# Variants of a minibinder against a Cohnella copper amine oxidase N-terminal domain protein

The starting design was a 93-residue minibinder that lay against a copper amine oxidase N-terminal domain-containing protein from Cohnella, mainly through its second helix and the loop after its first strand. All structures and binding changes described here were computed, and none was measured.

Target sequence: MKKSMKKTAALMLGAAIAMSATGAAAYAEETAMPTKLWFQVGNYNVGIDDSVETLDTTPYIQNGVTFVPFAVIAEKSGARINYDGKKTIYMKKSNNKDTYTFTIGSDKYVFNGEEKTLAAKLTVKSGRVVVPLRDIGTLLGWKVVSYDNQKKIVQMTM

Starting binder sequence: DLFEKYKPLMEKAAEILKEVLEKYKNDLVERRRESRRVIREFMKEQGVELVGVSVSVALPGLNPPGHVMIIRDGDKEVRFDIKIDEDGNISIN

This is the structural model for those sequences.
């Protein structure tokens, strides 16, 4: 058994190793990755499990493709995205191994040296990077479980 | 007037936000995560109920983004639209 006394005191030892030591509430908040998301066209709210967060731009549909803000879906998937200051967005998934390269204004991305194609271009809306929901959601491990065509709500689960 | 009551606090929040956005200018997820975290922490320290926060993670040099903070005082909510221009000037409406 790995030094459980060390983990307990790091948990109990300070804030280190598995089961960080900042307290039970901190553990719950830190480890609780969401398993449900919903987006609605034109709605500044995004559903995250049983809670809601405010978006900085609204989801929209263009040419049959639903776009959502990149930062929020990446964050809620445990991914990181880094901007090179020009056109390139790097995404690293939570496993720290799968790295993707996107280009603003392009429907192409690179994974493991191989070029792939999105359903639409990565683009900018009101200064924010927006992405095709289904493509990026799939890359991040989300599955669309419902689409309410009347209300334009997409519900996803992981 | 609740807007005027809280405007000085929102100016302080915007200064904190400005520092976070610069620190994480190229890390778009951390910009969203950290900016929301520090604003929530600041409001908690001030004893203010933050109902909503939307912090722009807009790319540098593109359309200057607006940030939104919504606070509750009693049964009323007050919305603040915060802009930080390229020179670091803060405007709150």
């Amino acid at each position: 058994m790995k030094k459980s006394m060390k983990k307990t005191a790091a948990l109990m030892l300070g804030a280190a190793i598995a089961m960080s030591a900042t307290g039970a509430a901190a553990y719950a908040e830190e480890t609780a990755m969401p398993t449900k998301l919903w987006f609605q066209v034109g709605n500044y709210n995004v559903g995250i499990d049983d809670s809601v967060e405010t978006l900085d731009t609204t989801p929209y549909i263009q040419n049959g493709v639903t776009f959502v803000p990149f930062a929020v879906i990446a964050e809620k998937s445990g991914a990181r995205i880094n901007y090179d200051g020009k056109k390139t967005i790097y995404m690293k998934k939570s496993n720290n191994k799968d790295t993707y390269t996107f280009t603003i204004g392009s429907d192409k991305y690179v994974f493991n040296g191989e070029e792939k194609t999105l359903a639409a271009k990565l683009t900018v809306k009101s200064g924010r990077v927006v992405v095709p929901l289904r493509d990026i959601g799939t890359l991040l491990g989300w599955k669309v479980v419902s689409y309410d065509n009347q209300k334009k709500i997409v519900q996803m689960t992981m | 007037d609740l807007f005027e009551k809280y405007k000085p606090l929102m100016e302080k929040a915007a200064e904190i936000l400005k520092e976070v956005l610069e620190k994480y200018k190229n890390d778009l997820v951390e910009r969203r995560r950290e900016s929301r975290r520090v604003i929530r922490e600041f409001m908690k320290e001030q004893g203010v109920e933050l109902v909503g926060v939307s912090v722009s993670v807009a790319l540098p040099g593109l359309n200057p983004p607006g940030h939104v903070m919504i606070i509750r005082d009693g049964d009323k909510e007050v919305r603040f639209d915060i802009k930080i221009d390229e020179d670091g000037n803060i405007s709150i409406n």

On binder helix 2, Leu28 rested against target Ile81 and Tyr83 and shared a backbone hydrogen bond with that isoleucine, while Val29 met target Ala74, Glu75, Arg80 and Ile81. Salt bridges joined binder Asp27 to target Arg80, binder Arg32 to target Glu53 and Glu75, and binder Arg36 to target Glu53. In the binder loop, Leu59 lay on target Tyr83 and Val129 and formed a backbone hydrogen bond with target Gly127. Binder Ser54, Ser56 and Val57 added hydrogen bonds around target Asp56 and Arg128.

## Helix 2 and the surface around target Tyr83

Design 1 combined Arg36Pro, Gly52Lys and Leu59Lys, and predicted binding was far weaker than for the starting design. No reliable complex was obtained, so any cause must be inferred. Proline would remove the salt bridge to target Glu53 and could distort the helix, while binder Lys59 would bring a charge to a nonpolar patch.

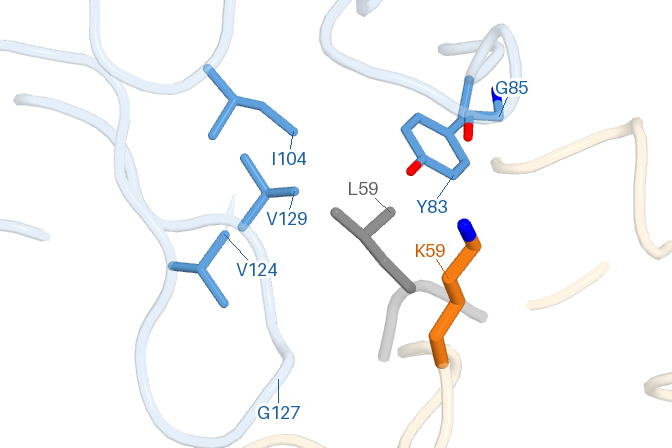
Leu59Lys laid onto the earlier pose near target Tyr83, Val124 and Val129, with the old side chain gray, the new one orange and target residues blue. In every panel, a dashed line is a polar contact in that particular model; a bond that most other predictions lack is treated as absent in the text.

In design 2, Leu28Lys and Glu30Lys were predicted to be severely damaging. The binder could not be placed with confidence. Its Glu30 had made no consistent contact, so the likelier cause was replacing the leucine beside target Ile81 and Tyr83 with a charged residue.

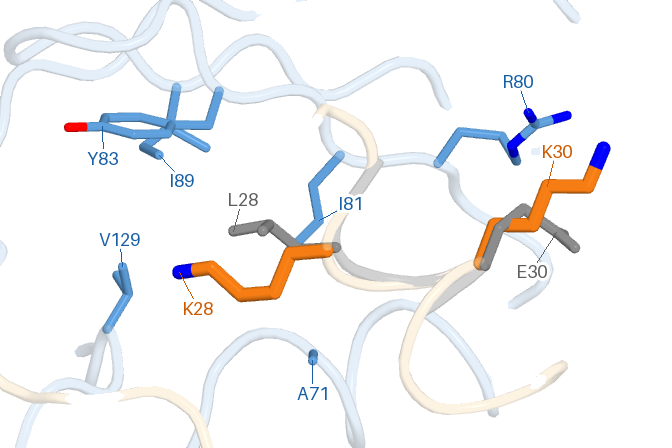
Leu28Lys and Glu30Lys laid onto the earlier pose, with target Arg80, Ile81 and Tyr83.

Design 3, carrying Leu28Pro, Val53Ile and Asn63Pro, was predicted to bind much worse. Its binding mode was uncertain. Proline lacks an amide hydrogen and at binder position 28 could break the backbone bond to target Ile81, although the other substitutions may have contributed.

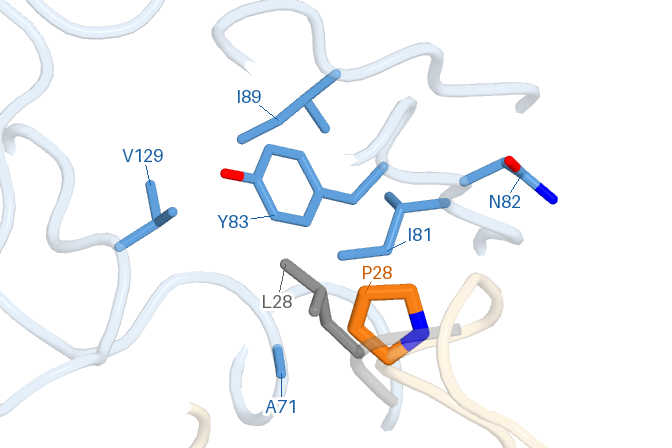
Leu28Pro with target Ile81, Asn82 and Tyr83.

With Leu28Lys and Arg36Leu in design 4, predicted affinity decreased sharply. No dependable pose emerged, plausibly because the pair disturbed both the nonpolar contact with target Ile81 and a salt bridge to target Glu53. The starting design remained the current lead.

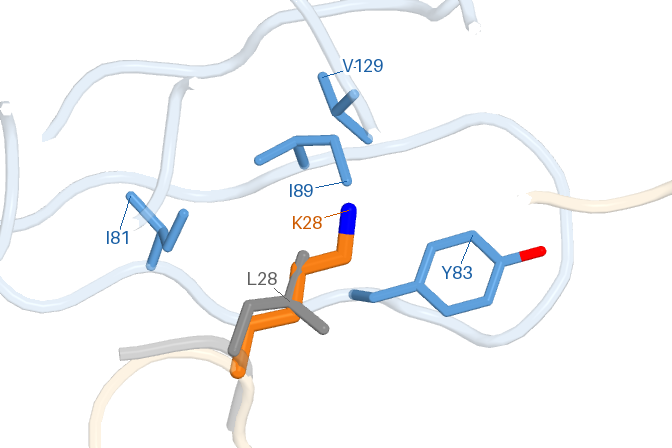
Leu28Lys laid onto the earlier pose, with target Ile81, Tyr83 and Val129.

## The binder loop and the adjoining helix face

Design 5 introduced Val57His alone, and predicted binding was much stronger. Valine had hydrogen-bonded to target Asp56 through its backbone. In a shifted pose, histidine lay against target Arg128 and Val129 and bonded to the backbones of target Gly127 and Val129. Binder Ser54 and Val55 also gained bonds to target Arg128, and this network apparently outweighed the lost contact between binder Leu59 and target Val129. This design became the current lead.

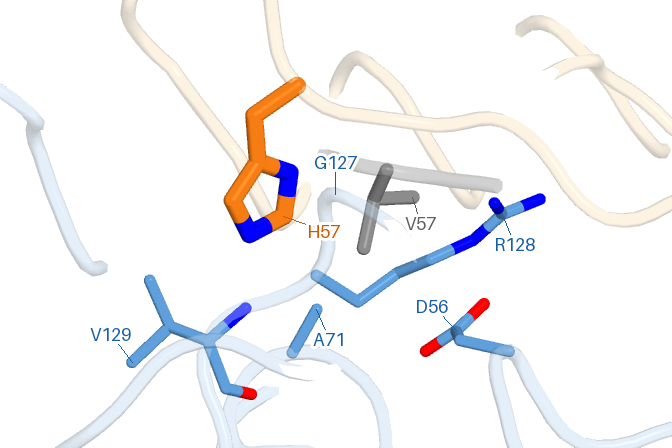
Val57His with target Asp56, Gly127, Arg128 and Val129.

Val29Glu, Ser54Gln and Val55Leu, in design 6, were computed to be highly unfavorable. The complex was too uncertain to interpret. Glutamate would have put a charge into the valine's site beside target Glu75 and Ile81, and the larger residues at binder positions 54 and 55 may have upset the bonds to target Asp56 and Arg128.

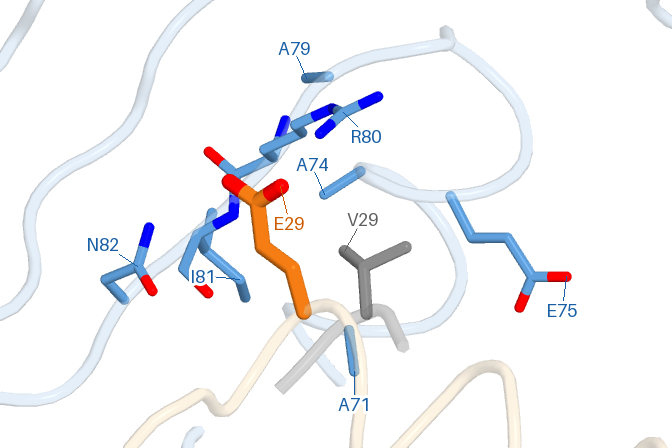
Val29Glu laid onto the earlier pose, with target Ala74, Glu75, Arg80 and Ile81.

Design 7 paired Leu28Phe with Leu59Phe, which were predicted to be tolerated, with binding about equal to the current lead. Both rings kept the leucines' contacts and reached target Val129, and binder Phe59 also met target Ile104 and Gly127. Binder His57, however, exchanged target Arg128 and Val129 for Tyr83, perhaps offsetting the added packing. Neither substitution was kept.

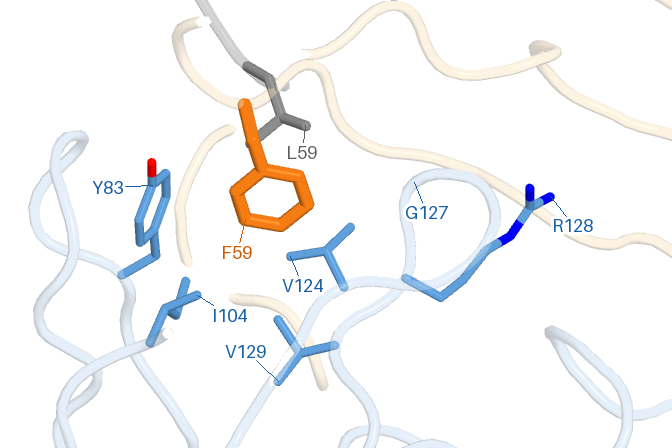
Leu59Phe with target Tyr83, Ile104, Val124 and Val129, the old binder laid onto the new pose.

Predicted affinity was essentially unchanged by Arg32Gln, Ser54Gly and Pro65Asp in design 8. Glutamine gave up salt bridges to target Glu53, Asp56 and Glu75, and glycine lost the serine's hydrogen bonds. The pose adjusted in ways that may have compensated: binder Arg36 paired with target Glu75, binder Ser56 bonded to target Asp56 and Arg128, and the backbone of binder Asp65 bonded to that same arginine. Design 5 remained the current lead.

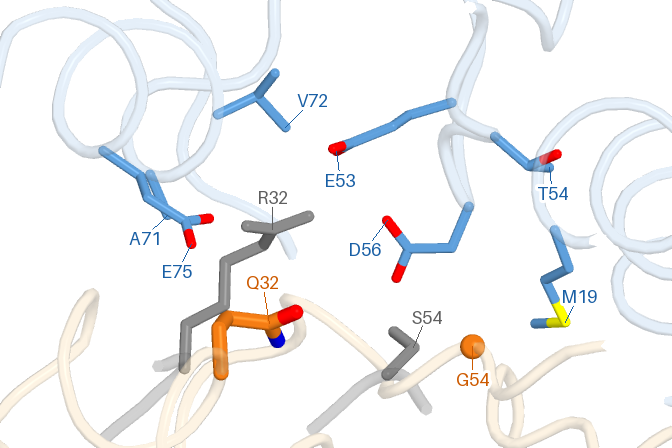
Arg32Gln and Ser54Gly with target Glu53, Thr54, Asp56 and Glu75.

Design 9 combined Leu50Arg with the reversion His57Val and was predicted to bind better. The pose moved, with the valine backbone bonding to target Arg128 and binder Ser54 engaging target Thr54. Binder position 50 made no lasting contact as either residue. Leu50Arg was now the only difference from the starting sequence, so direct contacts did not explain the gain. This design became the current lead.

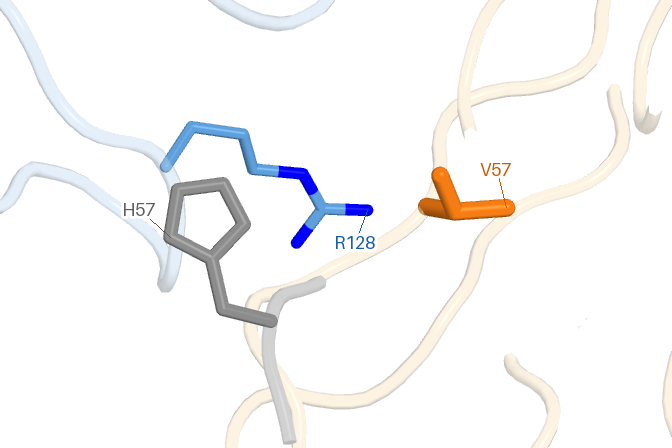
His57Val with target Arg128, the old binder laid onto the new pose.

## Strand 2, the loop and the helix contacts

Val68Ile, alone in design 10, was computed to be neutral and was not retained. Both side chains only grazed target Arg128, leaving the added methyl group little to act on.

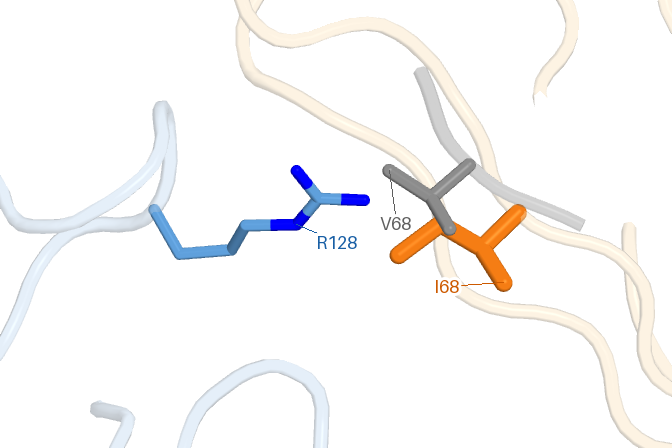
Val68Ile with target Arg128.

In design 11, His67Tyr made predicted binding far weaker. Either residue merely brushed target Arg128, but the pose shifted. Binder Ser56 lost its bonds to target Asp56 and Arg128, and binder Val57 lost its bond to that arginine, while binder Arg79 gained one to target Tyr44. The damage therefore seemed indirect, arising through the loop.

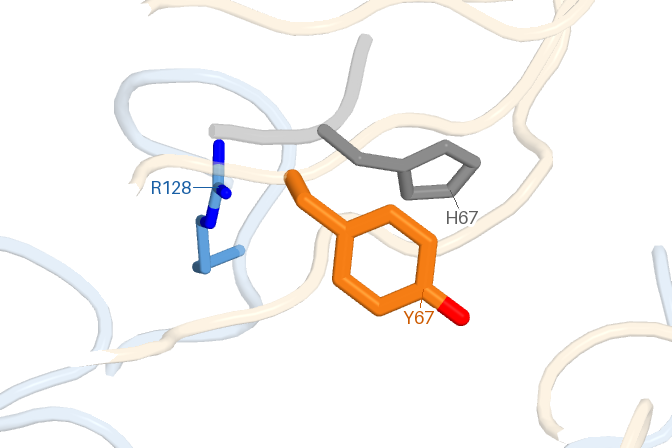
His67Tyr with target Arg128.

Design 12 carried Leu28Lys, Arg36Gly and Leu59Arg, and predicted affinity decreased steeply. No credible pose was found. Both leucines facing target Tyr83 had become charged, while glycine removed a salt bridge to target Glu53 and may have loosened the helix.

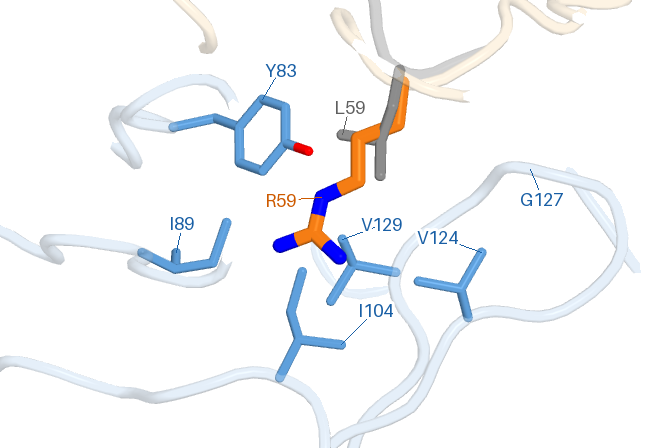
Leu59Arg laid onto the earlier pose, with target Tyr83, Val124 and Val129.

Leu21Phe, Ser56Asp and Val68Ile were together predicted to be strongly damaging in design 13. Binder Ser56 had bonded to target Arg128 and the backbone of target Asp56. Aspartate lost the arginine bonds and placed its negative charge near the target's aspartate. This was the probable cause, since binder position 21 had no persistent target contact and Val68Ile alone had been neutral.

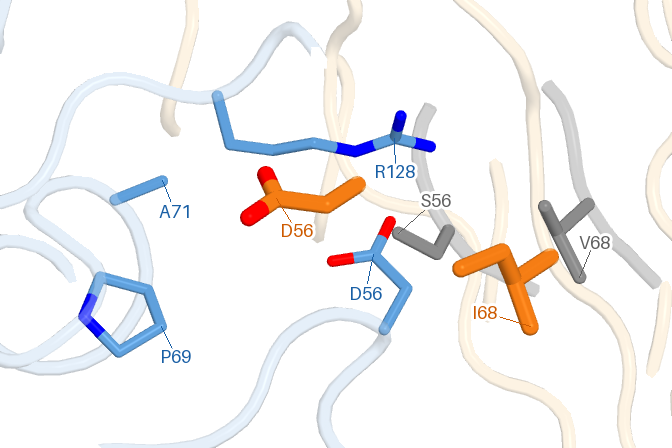
Ser56Asp and Val68Ile with target Asp56 and Arg128.

Design 14 brought together the reversion Arg50Leu, Asn63Ala and Met69Leu, and was computed to be favorable relative to design 9. Of these binder residues, only Ala63 approached the target, lightly, at Ser126, Gly127 and Arg128. In the shifted pose, binder Val57 bonded to target Asp56 and rested on target Ala71, while binder Arg32 lost both partners and binder Leu28 left target Tyr83. These exchanges did not clearly account for the gain. All three substitutions passed into the current lead.

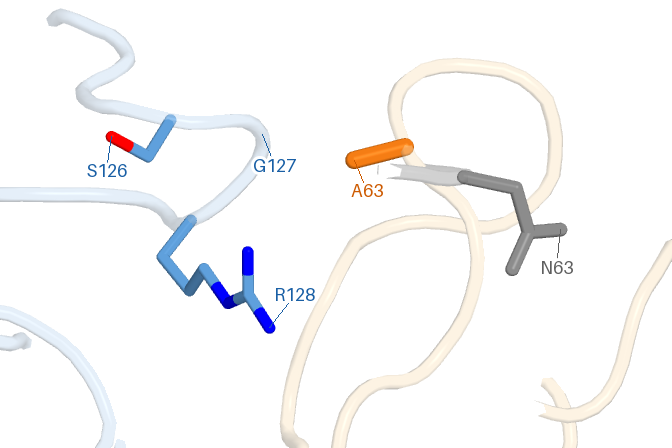
Asn63Ala with target Ser126, Gly127 and Arg128, the old binder laid onto the new pose.

## Binder position 57 and the interface rim

With Asp27Thr, Arg40Asp and Val57Lys, design 15 was predicted to bind far worse. The binder adopted a different pose. Threonine lost the salt bridge to target Arg80, and lysine traded the valine's contacts with target Asp56 and Ala71 for a glancing one with target Glu75. Either loss could have mattered, as could the charge reversal at the peripheral binder position 40.

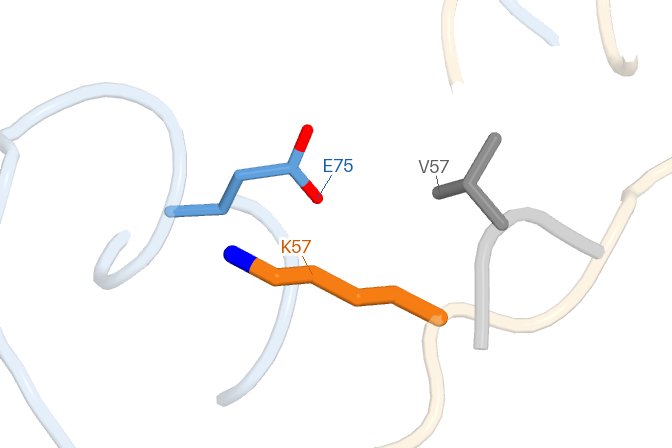
Val57Lys with target Glu75, the old binder laid onto the new pose.

Design 16 applied Val68Ile to the current lead, and predicted binding stayed about the same. Neither residue consistently reached the target, and the substitution was not kept.

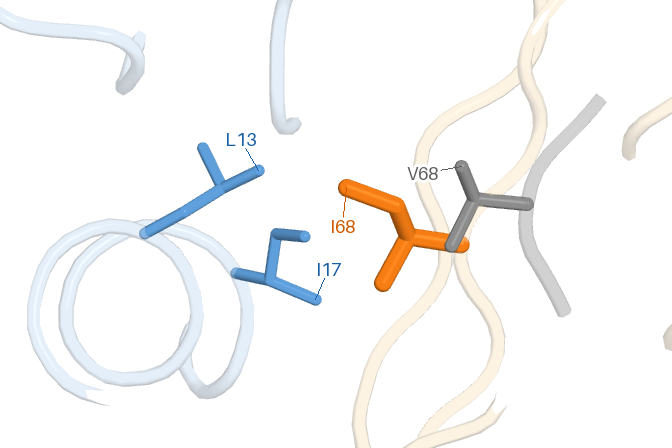
Val68Ile with target Leu13 and Ile17.

Val53Tyr, Val57Asn and Arg79Val, in design 17, decreased predicted affinity. Asparagine added a side-chain hydrogen bond to target Asp56 but gave up the packing on target Ala71, and binder Val79 met target Ala10. As the pose shifted, binder Glu30 lost a salt bridge to target Arg80 and binder Ser54 lost its bond to target Leu55. The losses may have outweighed the new contacts, but no single substitution could be held responsible.

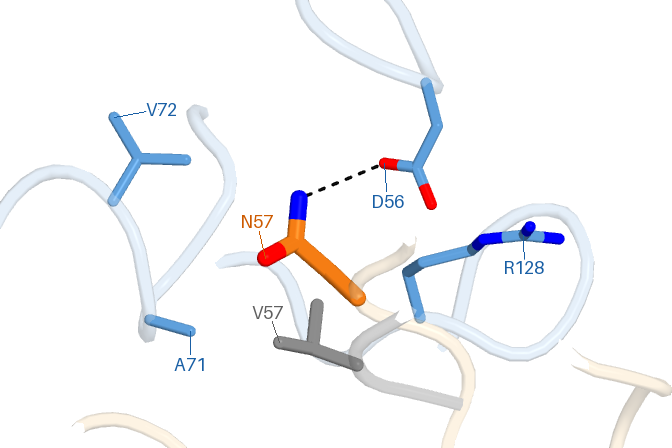
Val57Asn with target Asp56, Ala71 and Arg128.

## The interface as a whole

Design 14 ranked best overall, with a confidently modelled interface and far stronger predicted binding than the starting design. After the two reversions it differed from the start only by Asn63Ala and Met69Leu. Neither made substantial target contact, which suggested an indirect effect on the binder's shape or seating.

Final binder sequence: DLFEKYKPLMEKAAEILKEVLEKYKNDLVERRRESRRVIREFMKEQGVELVGVSVSVALPGLAPPGHVLIIRDGDKEVRFDIKIDEDGNISIN

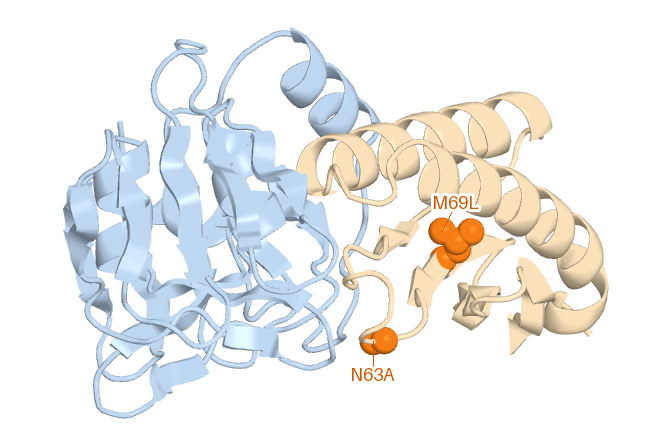
The final complex, with the target pale blue, the binder pale orange and side chains that differ from the start as orange spheres.

The predictions favor nonpolar side chains at binder positions 28, 29 and 59, facing the surface around target Ile81, Tyr83 and Val129. Leucine or phenylalanine served at 28 and 59, whereas every design with a charge or proline at one of the three sites had far weaker predicted binding, though always alongside other substitutions. Around this core, the best model paired binder Asp27 and Glu30 with target Arg80, and binder Arg32 and Arg36 with the acidic patch of target Glu53 and Glu75. Binder Arg32 was replaceable in one combination, while Arg36 was removed only in combinations predicted to be damaging.

Near target Asp56 and Arg128, the predictions favor a loop that keeps its hydrogen bonds, with serine at binder position 56, valine or histidine at 57, and histidine retained at nearby position 67. They argue against Tyr67 and, less directly, against Asp56 or Lys57 in the binder and helix-breaking residues in helix 2.